Nanobody designs against a cupin barrel protein

The target is Cupin 2 conserved barrel domain protein: MNIFDLRDLSENEEIIKILAENENIKIEKIISTGQITDWQVSEKNEFVILIQGEAEIEFFEKKNLKKNEKIIENKSRTKNKKLKLLKGDTVLINRMEKHRVSYTSKSPCCIWVCIFFD

The starting nanobody, numbered sequentially rather than by an antibody scheme: AVQLQASGGGFVQPGGSLRLSCAASGFSVQSYAMGWFRQAPGKEREFVSAILWWGNKTYYADSVKGRFTISRDNSKNTVYLQMNSLRAEDTATYYCARFVRFVLISDFSPSAVDVWGQGTQVTVSS

The predicted pose of the binder on its target:
């Protein structure tokens, strides 16, 4: 399969094709053409490669929080981190890390390779 | 267009079996978590079963565990619910659902569904 193959392109939904899979790893090709996502949490780590296009991933972060720390009344404000991705950029999204795709380019469309693992 | 078409409902006696089918179009069923919900008259829509996008892991509501089996046929782009040992309380409209892709095990609720199919009626009575 050629990752630049766009024969199944759709304006309505991202196109997701499985490139490889076994019990330990799942590798997907994703084509986005302006679609964005709602907030997501995955039980798998995800290594993201943006092959083509431009995109933005937003990470949900609570202000003044660390793992296992108590939330103090009225001081917890959500502060989201935005990460701009250009062609060739990579990012690791850790399991259980709340994130969303907040932007994908249309011209050129985004081509992603995503690797899911434990 | 993304669509889910459920079929296979019907009338059956207690102790009987039915197999529901959910044919998907516009996306691949192996790329999403898929599931079944049911709704009896006057009740809220409740979770029945899910099959995750990863490793074909399956989950069941306690009320159906051991009697129902969810499965997926990727070549037919179809999800199934095999229902055995049916009881009167299983009478409901059954809905096929596509979850948001990374639905958590603790979040098998209607709010985690992004595409609903049309319902198919299952009636279990003497």
């Amino acid at each position: 399969m050629n990752i630049f193959d766009l024969r199944d392109l759709s304006e309505n939904e991202e196109i997701i094709k499985i490139l490889a899979e076994n019990e330990n790893i799942k590798i997907e090709k994703i084509i986005s053409t302006g679609q964005i996502t709602d907030w997501q949490v995955s039980e798998k780590n995800e290594f993201v490669i943006l092959i083509q296009g431009e995109a933005e991933i937003e990470f949900f972060e609570k202000k003044n929080l660390k793992k296992n720390e108590k939330i103090i009344e009225n001081k917890s404000r959500t502060k989201n981190k935005k990460l701009k991705l250009l062609k060739g950029d990579t990012v690791l999204i850790n399991r259980m890390e709340k994130h969303r795709v907040s932007y994908t380019s249309k011209s050129p469309c985004c081509i992603w390779v995503c690797i899911f693992f434990d | 267009a993304v669509q889910l078409q459920a079929s296979g409902g019907g009338f059956v006696q207690p102790g009987g079996s039915l197999r529901l089918s959910c044919a998907a179009s516009g996306f691949s069923v192996q790329s999403y978590a898929m599931g079944w919900f049911r709704q009896a008259p006057g009740k809220e829509r409740e979770f029945v079963s899910a099959i995750l996008w990863w490793g074909n892991k399956t989950y069941y509501a306690d009320s159906v565990k051991g009697r129902f089996t969810i499965s997926r046929d990727n070549s037919k782009n179809t999800v199934y619910l095999q229902m055995n040992s049916l009881r009167a309380e299983d009478t409901a409209t059954y809905y096929c659902a596509r979850f948001v892709r990374f639905v958590l095990i603790s979040d098998f609720s209607p709010s985690a569904v992004d595409v609903w199919g049309q319902g198919t009626q299952v009636t279990v009575s003497s």

However plausible they look, the structures and binding effects described here are computed predictions, not measurements.

1. A basic question first: what does the binder mutation R98H do to affinity for the target? It is predicted to reduce it. Histidine is shorter than the CDR3 arginine it replaces and is usually uncharged. Neither design has a reliable pose on the target, so contacts cannot explain the result, and the starting design stays.

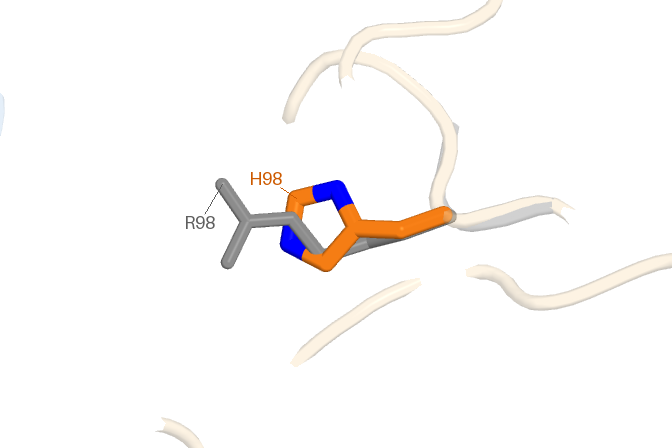
R98H, with the old binder laid onto the new pose, the old side chain gray and the new one orange; target residues, blue in close-ups, are too distant to draw here. Throughout, dashed lines are the polar contacts of just the one model drawn; the text goes by what most predictions agree on, which may be fewer bonds.

2. Is W54I affinity-enhancing, affinity-reducing or affinity-neutral? Affinity-reducing, by prediction. A broad aromatic ring in CDR2 gives way to a smaller, branched side chain. Lost surface area may matter, but the binder's placement is uncertain with either residue.

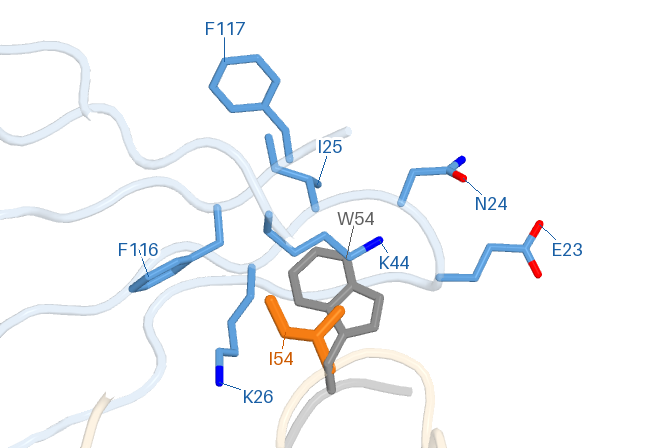
W54I beside target residues including Asn24, Ile25, Lys26, Lys44 and Phe116.

3. Is S31N an upgrade? No, a predicted downgrade. Asparagine keeps this CDR1 position polar while adding bulk. With no dependable pose before or after, the decline cannot be traced to a particular interaction.

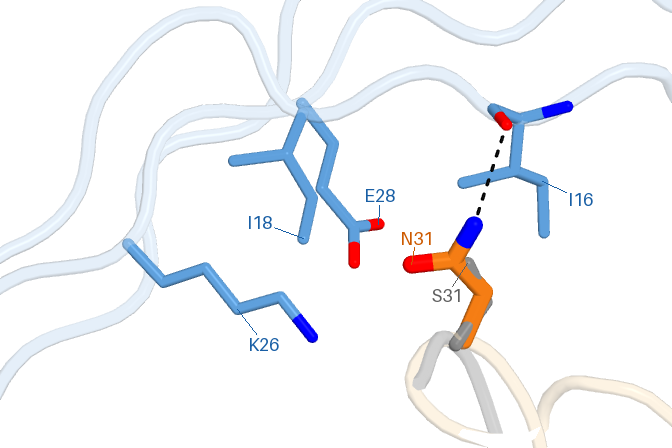
S31N with the target's Ile16, Ile18, Lys26 and Glu28.

4. Does Y32D reduce the binder's affinity for the target? Yes, it is expected to. The mutation exchanges an aromatic ring in CDR1 for a short, negatively charged side chain. Neither version settles convincingly on the target, leaving open whether the ring or the charge matters.

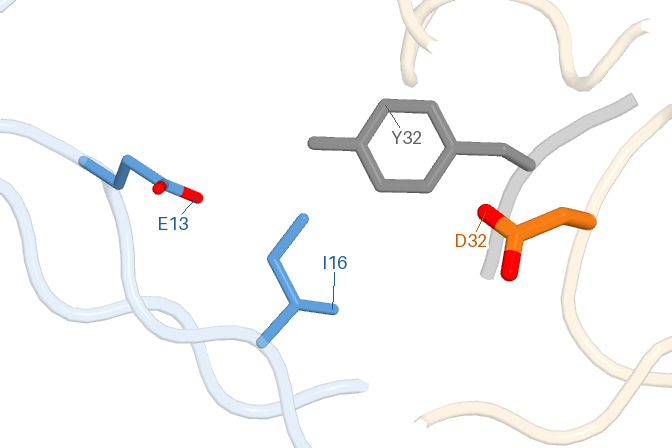
Y32D with the target's Glu13 and Ile16.

5. Could R101Y give the binder a tighter hold on the target? No, the modelled hold is looser. Tyrosine removes a flexible, positively charged side chain from CDR3. Both poses are too uncertain to interpret, and the starting sequence remains the best design so far.

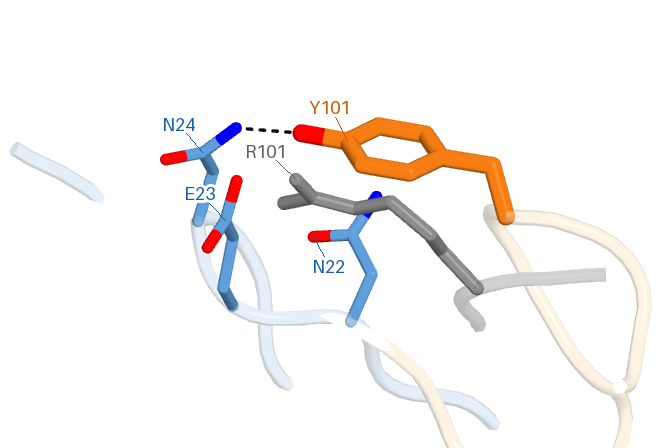
R101Y, with the old binder laid onto the new pose, near the target's Asn22, Glu23 and Asn24.

6. What does S31V do to affinity? It raises predicted affinity greatly. Where the serine version has no reliable pose, the binder's Val31 now rests against Ile16 and Ile18 on a target strand. Two isoleucines make a greasy patch, which probably explains why nonpolar valine does better here than either serine or asparagine. S31V is carried forward.

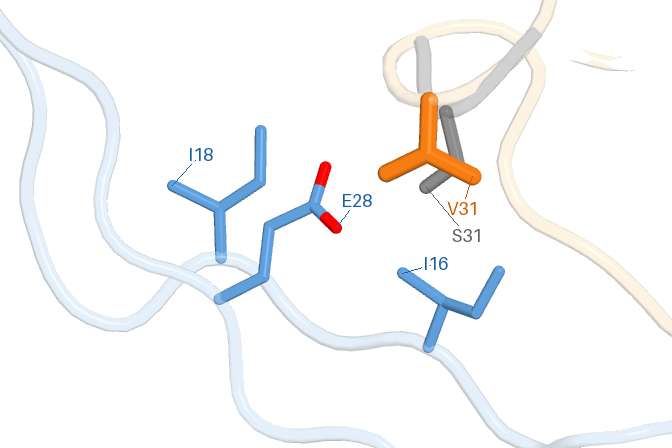
S31V with the target's Ile16, Ile18 and Glu28.

7. Does I105P count as affinity-enhancing, affinity-reducing or affinity-neutral? Affinity-enhancing, as computed. In CDR3, Ile105 has no lasting contact with the target, and proline only grazes the target's Glu43. So faint a contact hardly explains the gain; proline restricts the backbone and may help hold the loop in a useful shape. I105P joins S31V in the best design so far.

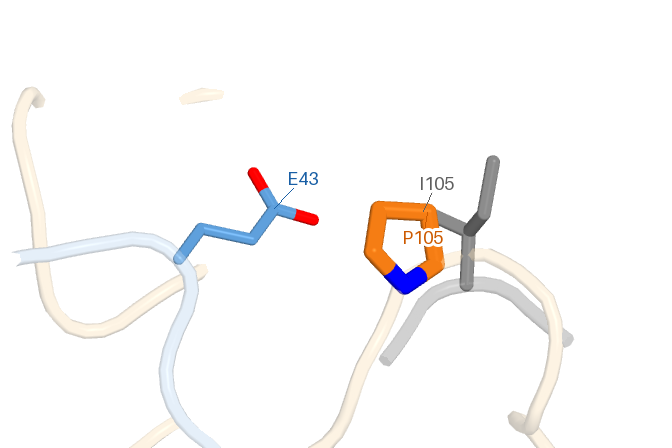
I105P with the target's Glu43.

8. Is Y32F an upgrade? No, more of a sidegrade in the predictions. The binder's Tyr32 brushes the target's Glu13 and Ile16, while phenylalanine brushes only Glu13. The two side chains differ by a hydroxyl group, which seems to contribute little at this edge of the interface. Tyr32 stays.

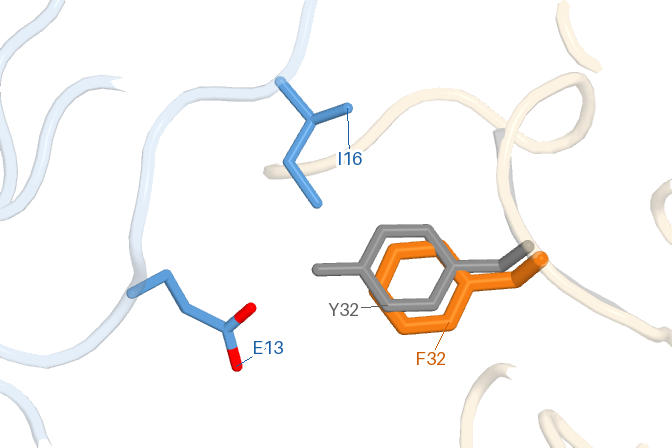
Y32F alongside target residues Glu13 and Ile16.

9. Does R98S reduce the binder's affinity? Yes, predicted affinity falls sharply. The binder's Arg98 forms a salt bridge with Glu13 in a target loop, whereas serine makes no sustained contact. The binder's Gln30 also loses its hydrogen bond to target Glu21 and gains one from its backbone to target Lys26. The likeliest cost is the missing charge pair, since serine has neither the reach nor the charge to replace it.

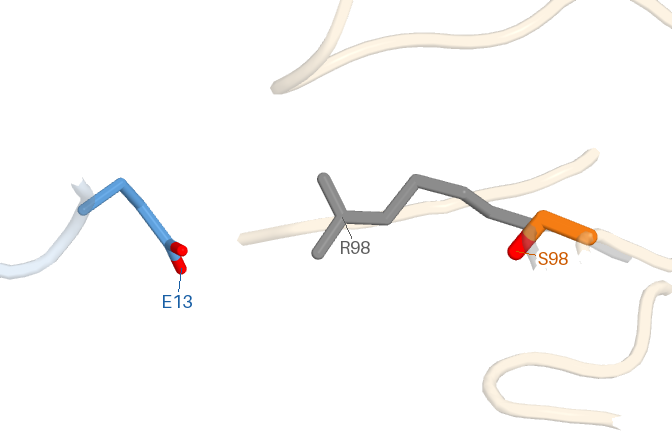
R98S with the target's Glu13.

10. Could W54S give the binder a tighter hold? No, a much looser hold is predicted. The binder's Trp54 lies against the target's Asn24, Ile25, Lys26, Lys44 and Phe116, and serine keeps none of these contacts. A backbone hydrogen bond appears from binder Gln30 to target Lys26, but apparently cannot compensate. This patch seems to need a broad ring, which can cover both hydrophobic residues and the hydrocarbon stems of lysines.

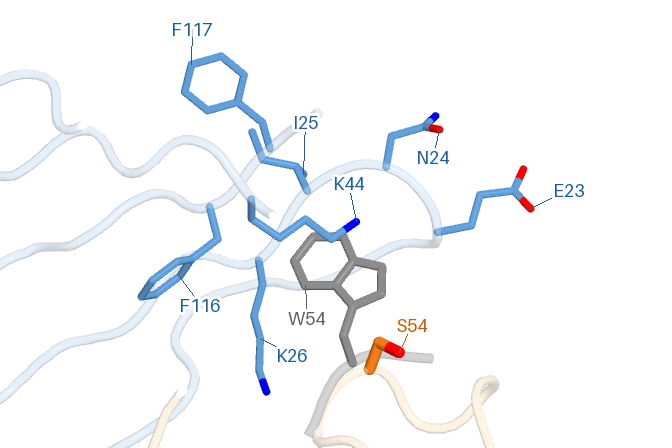
W54S among target residues including Asn24, Ile25, Lys26, Lys44 and Phe116.

11. What does F102S do to affinity? It reduces it in the model. Phe102 in CDR3 sits against the target's Gln40, Ser42 and Phe116, while serine meets only Gln40. Elsewhere, binder Pro105 settles against target Glu43, and binder Trp53 loses its packing with target Lys44. The ring probably matters because it spans the gap between a target loop and the strand bearing Phe116.

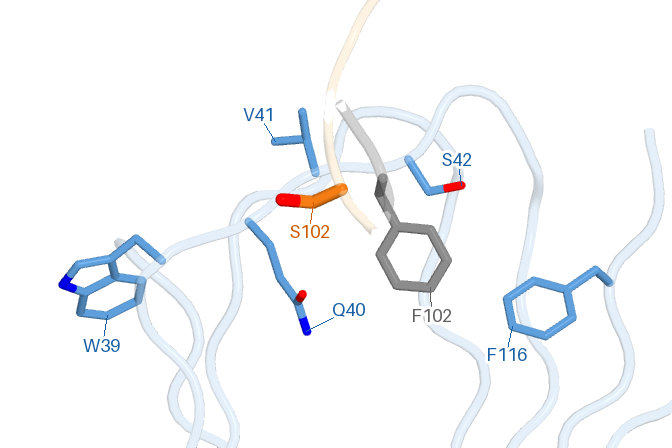
F102S with the target's Trp39, Gln40, Val41, Ser42 and Phe116.

12. Where does L104A belong: affinity-enhancing, affinity-reducing or affinity-neutral? It is predicted to be affinity-reducing. Leu104 in CDR3 leans on Val41 and Glu43 in a target loop, and alanine has no steady partner there. A lone methyl group is presumably too short to reach that surface.

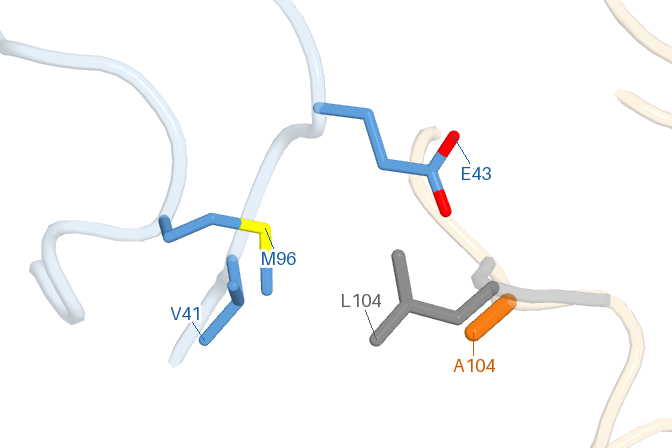
L104A with the target's Val41, Glu43 and Met96.

13. Is L104Y an upgrade? No, it is computed to be a downgrade. Tyrosine keeps leucine's contact with the target's Glu43 but loses the one with Val41. Taken with the alanine result, this suggests that fit counts for more than bulk, and that a medium-sized aliphatic side chain suits the target's valine.

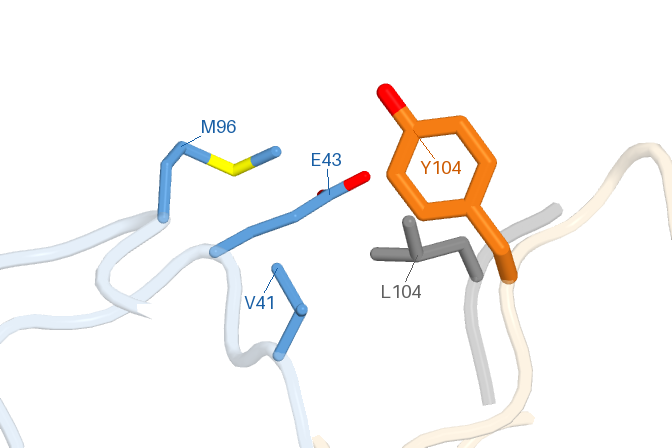
L104Y alongside target residues Val41, Glu43 and Met96.

14. Does F102Q reduce the binder's affinity? Yes, according to the prediction. Of phenylalanine's target partners, glutamine retains Ser42 and gives up Gln40 and Phe116. The binder's Trp53 again comes away from the target's Lys44. Glutamine is longer than serine, but a flexible polar chain appears to be no substitute for a flat hydrophobic ring.

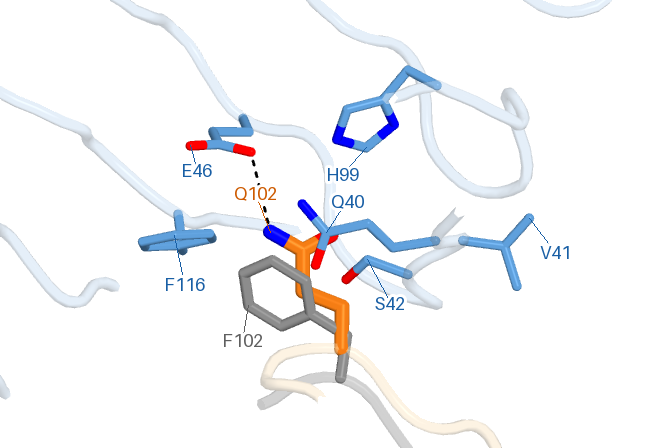
F102Q among target residues including Gln40, Val41, Ser42 and Phe116.

15. Could L52S give the binder a tighter hold? Yes, a tighter hold is predicted. Neither leucine nor serine at this CDR2 position stays in touch with the target, so direct contacts do not explain the gain. A small polar residue might help the loop present the neighbouring Trp53 and Trp54, though that is conjecture. L52S is carried forward with S31V and I105P.

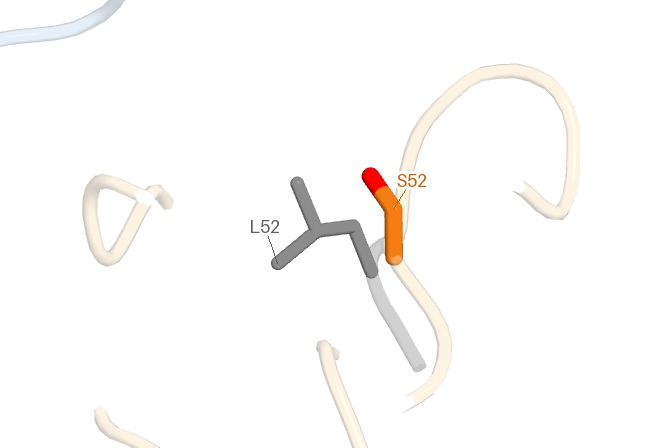
L52S, with no target residue near enough to be drawn.

16. What does R101H do to affinity? It greatly reduces the predicted affinity. The binder's Arg101 lies against target Ile16 and forms a salt bridge with target Glu28. Histidine keeps the Ile16 contact but offers Glu28 only a hydrogen bond, and the hydrogen bond from binder Gln30 to target Glu21 disappears. The acidic Glu28 seems to call for a full positive charge, which histidine usually lacks.

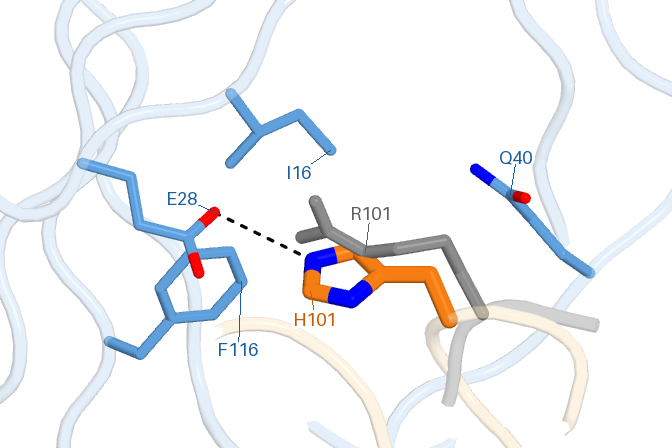
R101H with the target's Ile16, Glu28, Gln40 and Phe116.

17. Is F102A affinity-enhancing, affinity-reducing or affinity-neutral? Strongly affinity-reducing, as modelled. Alanine still meets the target's Gln40 but loses Ser42 and Phe116, while binder Pro105 gains packing against target Glu43. Every replacement tried for Phe102 loses the target's Phe116, which points to the value of that aromatic pairing. The contacts do not explain why alanine costs more than serine, and the two are tested in different parent designs.

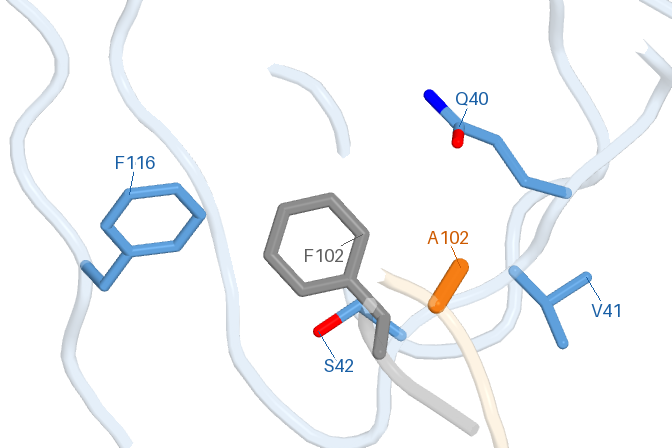
F102A with the target's Gln40, Val41, Ser42 and Phe116.

18. Does W53D reduce the binder's affinity? Yes, the computed affinity drops. Trp53 in CDR2 presses against the target's Lys26, Lys44 and Phe116, and its backbone hydrogen-bonds to Lys26. Aspartate replaces all of this with a salt bridge to Lys26, while binder Trp54 gains packing with target Glu21 and a hydrogen bond to the backbone of target Asn22. The new interactions apparently do not repay the loss of the ring's broad contact, so Trp53 stays.

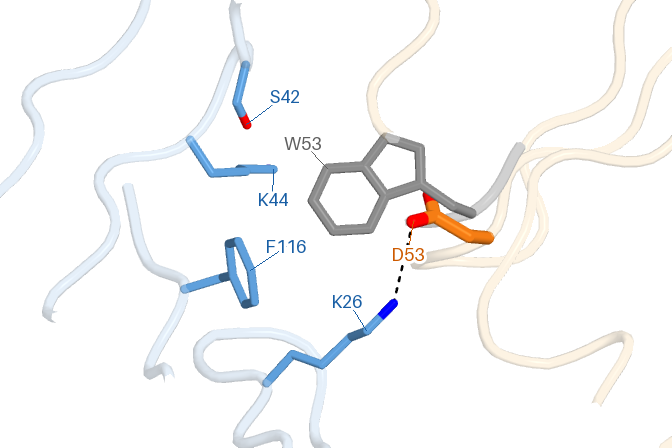
W53D with the target's Lys26, Ser42, Lys44 and Phe116.

The best design overall carries S31V, L52S and I105P: AVQLQASGGGFVQPGGSLRLSCAASGFSVQVYAMGWFRQAPGKEREFVSAISWWGNKTYYADSVKGRFTISRDNSKNTVYLQMNSLRAEDTATYYCARFVRFVLPSDFSPSAVDVWGQGTQVTVSS

It is predicted to bind far better than the starting design, and its interface is modelled with confidence.

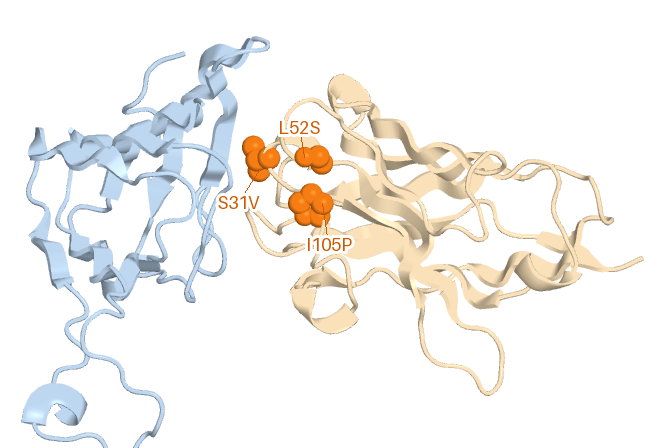
The whole final complex, with the target pale blue, the binder pale orange and the side chains that differ from the start as orange spheres.

What does this target want from a binder? The predictions favor hydrophobic contact from all three CDRs. In CDR1, that means a compact nonpolar residue, Val31, against the target's Ile16 and Ile18, with the binder's Gln30 beside it hydrogen-bonding to target Glu21 and Lys26. In CDR2, it means large aromatic rings, Trp53 and Trp54, across the target's Lys26, Lys44 and Phe116. In CDR3, it means an aromatic Phe102 reaching that same Phe116, and an aliphatic Leu104, which in the final design meets the target's Val41, Glu43 and Met96.

The predictions also favor long, positively charged side chains opposite two of the target's glutamates: binder Arg98 pairs with Glu13, and binder Arg101 with Glu28. Serine at binder position 52 and proline at 105 are preferred despite little or no target contact, perhaps through loop shape, while position 32 accepts tyrosine or phenylalanine about equally.

What the predictions disfavor in the binder is a polar residue at position 31, a smaller or polar replacement for the rings at 53, 54 and 102, and either alanine or tyrosine in place of Leu104. They also argue against giving up either arginine's charge, even when a hydrogen bond remains, and against trading a well-packed tryptophan for a salt bridge.